Interviewer: The target is a pyridoxamine 5'-phosphate oxidase family protein from Ruminococcus sp. YH-rum2234.

Its sequence: MKEVYEFLKNCGTFYLATEENGQPHVRPFGAVCEFEGKLYIVTNNQKKVYRQMLKNGKVEICGMNNGKWIRVEGTVKEDLRREARVAMMENNTAALSSMYSVDDNLMTVLYFEGGTATIYSFTEEPKVIKM

The starting nanobody, numbered sequentially along the chain: QVQLVETGGGLVQTGGSLRLSCKASGRTDDINAMGWFRQAPGKERDFVAKISIFKGATTYADSVKGRFTISRDNASNMVYLLMNNLKPEDTAVYYCAALVPIGAPGYKPSEYNYWGQGTQVTVSS

Predicted structure:
Amino acid sequence: MKEVYEFLKNCGTFYLATEENGQPHVRPFGAVCEFEGKLYIVTNNQKKVYRQMLKNGKVEICGMNNGKWIRVEGTVKEDLRREARVAMMENNTAALSSMYSVDDNLMTVLYFEGGTATIYSFTEEPKVIKM
Amino acid sequence: QVQLVETGGGLVQTGGSLRLSCKASGRTDDINAMGWFRQAPGKERDFVAKISIFKGATTYADSVKGRFTISRDNASNMVYLLMNNLKPEDTAVYYCAALVPIGAPGYKPSEYNYWGQGTQVTVSS
């Protein structure tokens, strides 16, 4: 888990794929945290991506850094607890605090309930990490 | 697939005012913040101001605080930069920019995904 989190953090920007009625949709994401041993992402509850993940939590992340890339596949679920939003904010204060707050009724967090991360390069065998 | 078009630049005397406008069109529902940057000759693009789309929260560079105001009209997808008490040091090409990812701070040009063509602001002595 810590290796997956550190890889995504060091990407800065990574990409999240969701599905709607058989159609994939992809967009950039910029924040991630580890909380209670799980990988968390953040969005806002007015976005299409939020509604897509609530309807079908099967997602994939791709991120690239220093000639390596990661694919994280699994199922996400919303965490409604305030402490989960606080953990995201505290770990990403510089990135989030100018636009969101933990009690704004807009910021929402989701976590991977299990899943598989694979780190690739052009020169070595892929490294598989169970989450 | 977001287009940004700035208007409102021009020549103004020290102490004067201008209002810049930026029209966003295309797939604007992905945007989380809009910003203004400026580039003086021979210099890098510098942060001026940003506004969050969903909360309207504003942030300013220290050099423009109290003089510049960023605002947004949700209905028209317009973002404005009202520049008061202009100084020769404010002379630059001003760029409108759009920030897509949640979790990007929005202070560096490299974080912004879409850019306008720029509008010249010249402040004479």

Designer: All structures and binding changes here come from computational prediction, not laboratory measurement.

Interviewer: How does the mutant D29Y+I31V+I102F fare?

Designer: Predicted binding is much weaker. In the starting binder, D29 in CDR1 forms a salt bridge with target K48, and I31 grazes target K47. In CDR3, I102 rests against target T43 and K47, with a backbone hydrogen bond to G30. Losing the charge or adding aromatic bulk could hurt, but the mutant cannot be placed reliably, so the cause stays open.

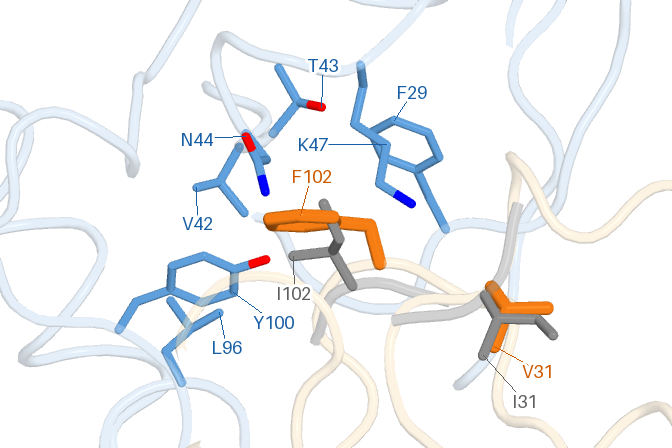
Binder edits I102F and I31V, with old side chains gray, new ones orange and target residues, including T43, K47 and L96, blue. Throughout, dashed lines are the polar contacts of just the one model drawn; the text goes by what most predictions agree on, which may be fewer bonds.

Interviewer: What about S52D+F54L+I102V?

Designer: It comes out far behind in the prediction, with no dependable binding arrangement. In the binder's CDR2, S52 normally lies against target M99, and F54 against target N44, Q46, K47 and L106. The mutant puts a charge beside methionine and shrinks two hydrophobic side chains, any of which might be costly.

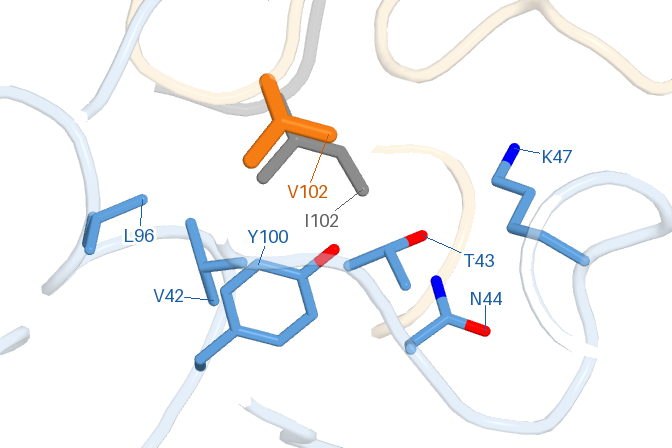
Binder edit I102V near target T43, K47 and L96.

Interviewer: And S52R+F54L+G103A?

Designer: The modelled interaction gets much weaker. Besides altering the same CDR2 contacts, this adds a methyl group at binder G103, where CDR3 skims target G30, A31, A95 and L96. The mutant's placement is uncertain, and I cannot blame any one edit.

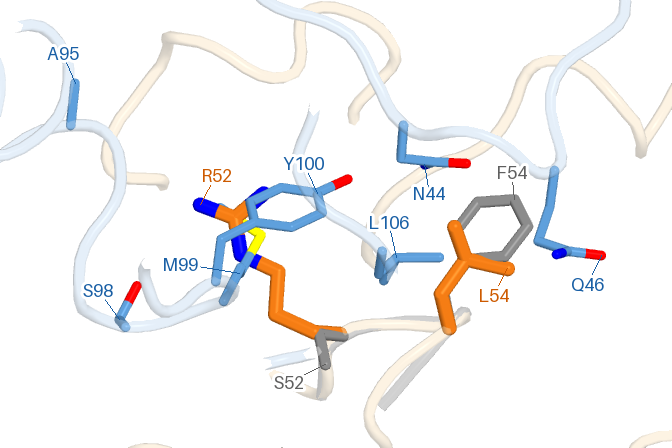
Binder edits F54L and S52R, overlaid on the earlier design's pose, near target N44, Q46 and M99.

Interviewer: What does A104G do?

Designer: Predicted binding is essentially unchanged. This CDR3 alanine only brushes target A95 and M99, and glycine is similarly peripheral beside target A94 and A95. Contacts shift elsewhere, but the methyl group seems dispensable. The edit is not kept.

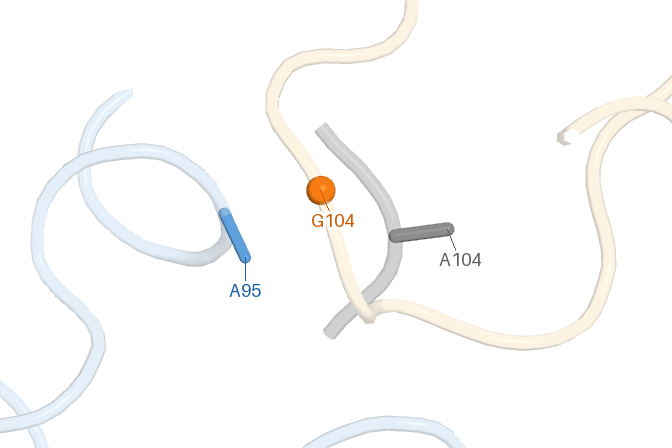
Binder edit A104G beside target A95.

Interviewer: How about G103D?

Designer: Predicted binding is sharply reduced, and no trustworthy complex emerges. The binder's glycine sits near target G30, A31, A95 and L96. I infer that this largely nonpolar patch offers aspartate little compensation for shedding its surrounding water.

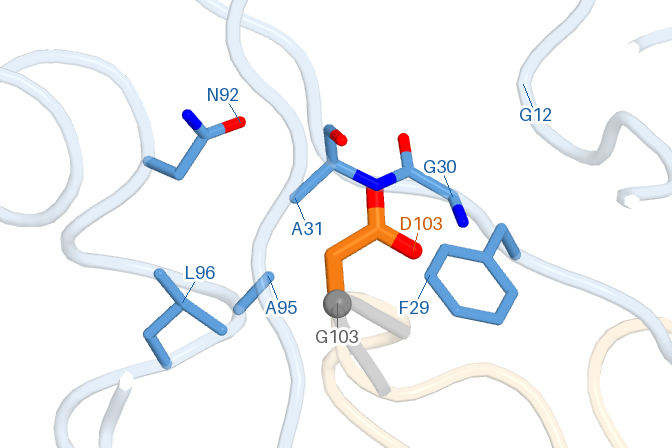
Binder edit G103D among target G30, A31, A95 and L96.

Interviewer: What happens with Y107F?

Designer: It comes out about level in the prediction. The CDR3 tyrosine has only a glancing contact with target S98, and phenylalanine has no consistent partner. The hydroxyl apparently contributes little, and the start remains the running best.

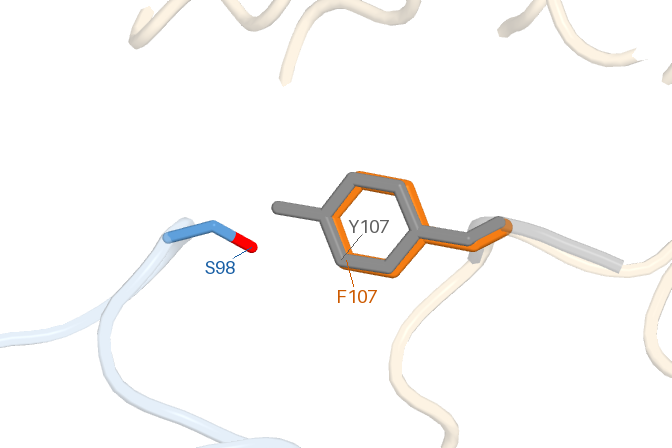
Binder edit Y107F beside target S98.

Interviewer: And F54L+G103Y?

Designer: Predicted binding is far weaker. The binder gives up the ring lying against target N44, Q46, K47 and L106, and acquires one at a CDR3 position that had no side chain. Without a reliable structure, contacts cannot tell me which matters more.

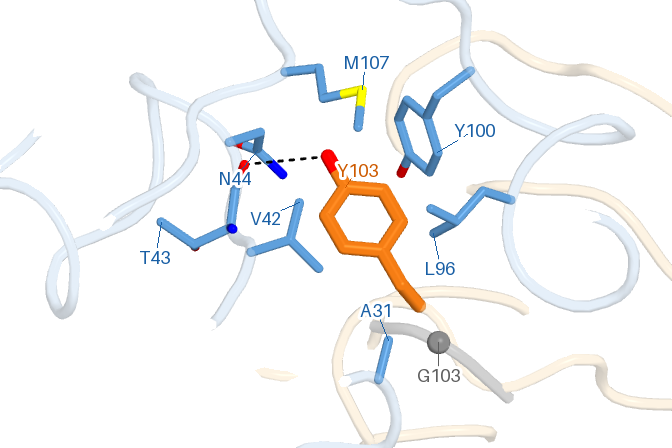
Binder edit G103Y near target A31, V42, L96 and Y100.

Interviewer: What does D29S give?

Designer: The modelled interaction gets weaker. The binder trades its salt bridge with target K48 for a backbone hydrogen bond to target K47, and binder L99 loses contact with target M99. That suggests a neutral side chain cannot fully replace an acid beside these lysines.

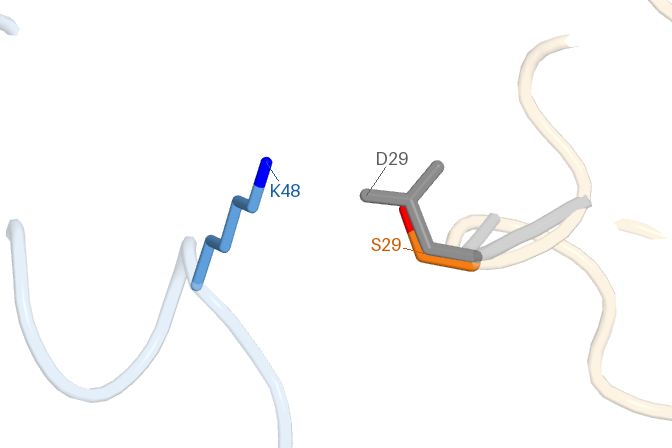
Binder edit D29S beside target K48.

Interviewer: How does F54A+T59S+P101A do?

Designer: It falls far behind in the prediction and has no convincing placement. Binder T59 only grazes target S98, while binder P101 sits against target P28 and F29. Stripping away the well-connected F54 ring is a plausible cause, though this mutant does not isolate it.

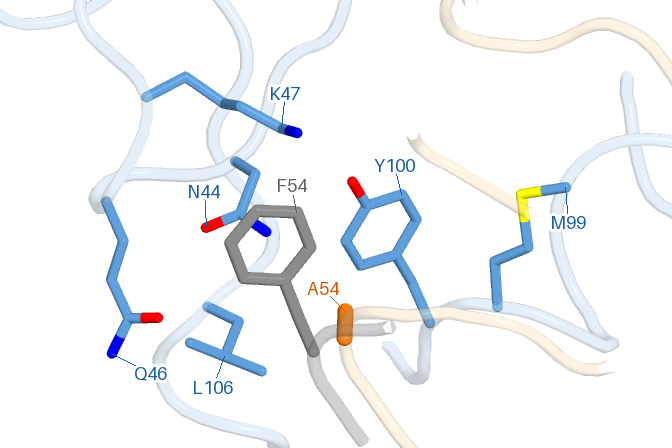
Binder edit F54A near target N44, Q46, K47 and L106.

Interviewer: And P101V?

Designer: Predicted binding is reduced. Valine meets target P28 and F29 as proline does, but other contacts rearrange. Despite some gains, binder N32 loses its hydrogen bond to target Y100, and binder F54 parts from target L106. Perhaps the branched side chain changes how CDR3 seats the nanobody.

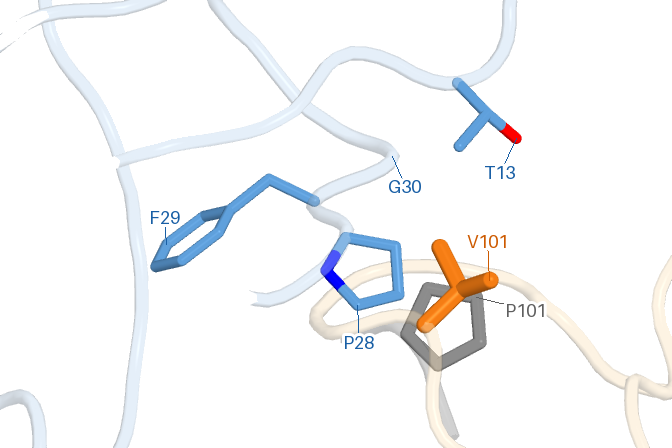
Binder edit P101V near target T13, P28, F29 and G30.

Interviewer: What about N32E?

Designer: Predicted binding is improved, making this the running best. The CDR1 asparagine hydrogen-bonds to target K47 and Y100. Glutamate keeps the bond to Y100, lies against K47 and forms a salt bridge with it. Its longer reach and negative charge probably suit that lysine. Binder A33 and K50 also pick up contacts with target M99.

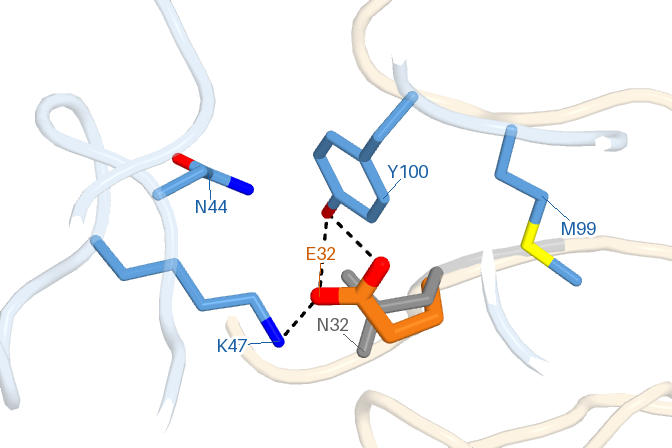
Binder edit N32E near target K47, M99 and Y100.

Interviewer: With E32 in place, what does F54L do?

Designer: Predicted binding is weaker, so phenylalanine stays. In the running best, its ring contacts target N44, Q46 and K47, whereas leucine reaches Q46 and L106. Binder E32 also loses its close packing with target K47. Hydrophobicity alone seems insufficient here, and a broad, flat ring may fit this surface better.

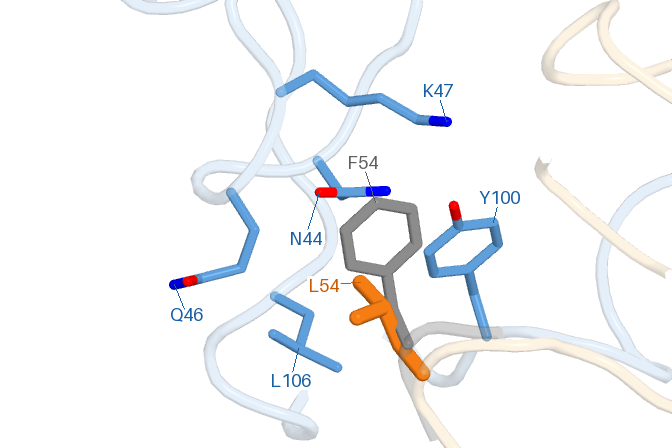
Binder edit F54L near target N44, Q46, K47 and L106.

Interviewer: And E32W?

Designer: The modelled interaction gets far weaker, leaving the binder's position uncertain. Tryptophan cannot reproduce the salt bridge to target K47, and its bulk may disrupt the polar site beside target Y100. The binder keeps E32.

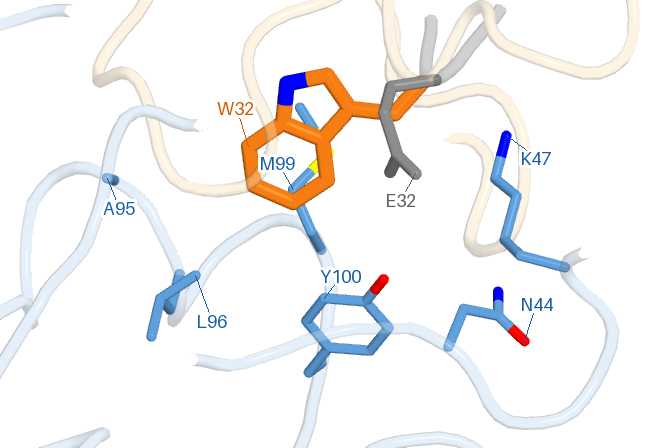
Binder edit E32W near target N44, K47, M99 and Y100.

Interviewer: How does R27H+P101A+A104G fare?

Designer: It comes out ahead in the prediction, and all three edits carry forward. Binder position 27 has no consistent target contact before or after. Binder A101 retains proline's contacts with target P28 and F29, and G104 remains peripheral.

Elsewhere, binder I102 gains a backbone hydrogen bond with target A31, and binder D30 meets target R27. Binder D29 exchanges its salt bridge with target K48 for a hydrogen bond to that residue's backbone. A more flexible CDR3 might settle better, but no single edit can take the credit.

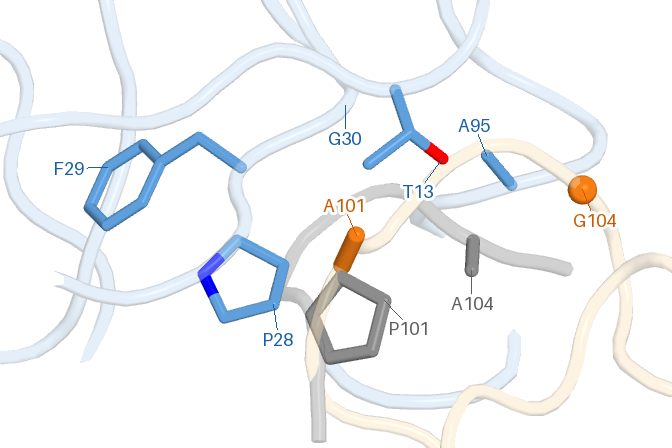
Binder edits P101A and A104G near target T13, P28, F29 and A95.

Interviewer: What happens with D30R+S52G?

Designer: Predicted binding is greatly reduced, and neither edit is kept. Binder D30 lies against target R27 and makes a backbone hydrogen bond to target K47, so arginine there could be repelled by both positive charges. Glycine removes the binder side chain next to target M99. Both explanations are tentative, since the mutant has no dependable placement.

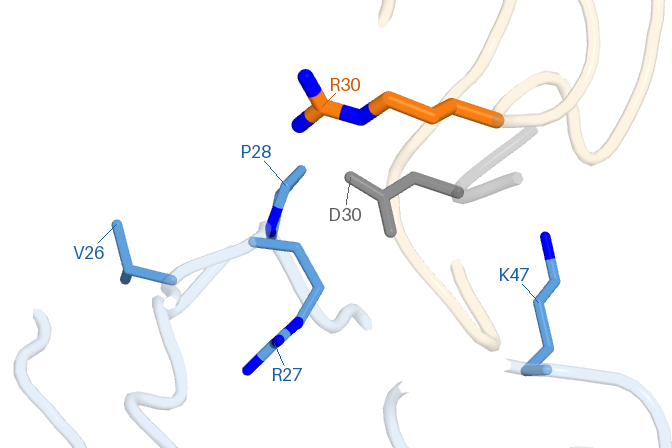
Binder edit D30R near target V26, R27, P28 and K47.

Interviewer: And I102L+G103R?

Designer: The modelled interaction gets stronger, and this becomes the running best. Binder L102 keeps the backbone hydrogen bond with target A31 and the contact with L96, while giving up isoleucine's contacts with target A95 and M99. Where glycine only skims the surface, binder R103 reaches target G12 and hydrogen-bonds to T13.

Arginine's long, flexible chain may let it find a polar partner beyond the nonpolar patch. The edits arrive together, though, so that gain could depend on the neighbouring leucine.

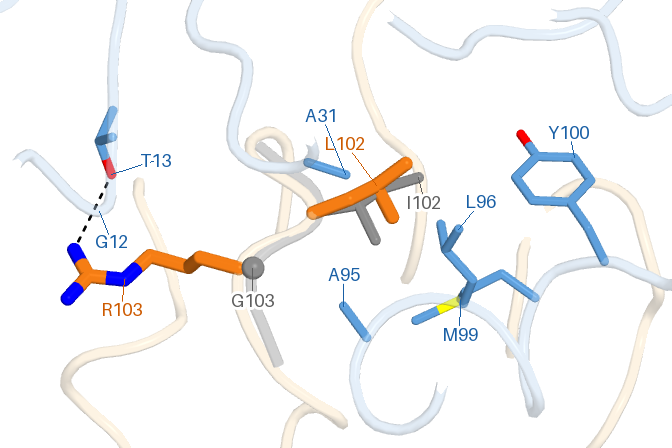
Binder edits I102L and G103R near target G12, T13, A31 and L96.

Interviewer: Which design is best overall?

Designer: The one carrying R27H+N32E+P101A+I102L+G103R+A104G. Its predicted binding is much stronger than the start's, and its interface is modelled with confidence.

Its sequence: QVQLVETGGGLVQTGGSLRLSCKASGHTDDIEAMGWFRQAPGKERDFVAKISIFKGATTYADSVKGRFTISRDNASNMVYLLMNNLKPEDTAVYYCAALVALRGPGYKPSEYNYWGQGTQVTVSS

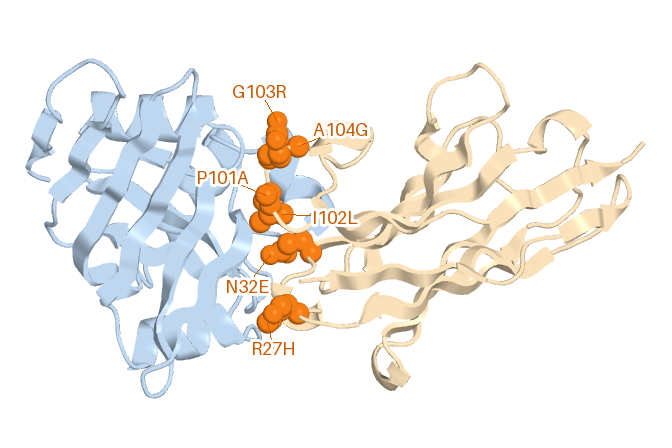
The whole final complex, with the target pale blue, the binder pale orange and side chains that differ from the start as orange spheres.

Interviewer: What does this target want from a binder?

Designer: The predictions favor an acidic CDR1 facing target R27, K47 and K48. The clearest case is binder E32, which links target K47 and Y100, supported by D29 and probably D30. In CDR2, they favor aromatic F54 against target N44 and K47. Binder A33, S52, K55 and L99 gather around target M99, though none is tested alone.

In CDR3, the favored design has a small residue at 101 against target P28 and F29, and an aliphatic one at 102 that touches target L96 and bonds through its backbone to target A31. Alongside binder L102, arginine at 103 extends the interface to target G12 and T13. Binder positions 104 and 107 tolerate the conservative edits tried.

The predictions argue against swapping the binder's acid at 29 for serine, putting tryptophan at 32, shrinking F54, or placing valine at 101 or aspartate at 103. Replacing binder S52 or reversing the charge at 30 also looks risky, although that evidence comes only from combined edits.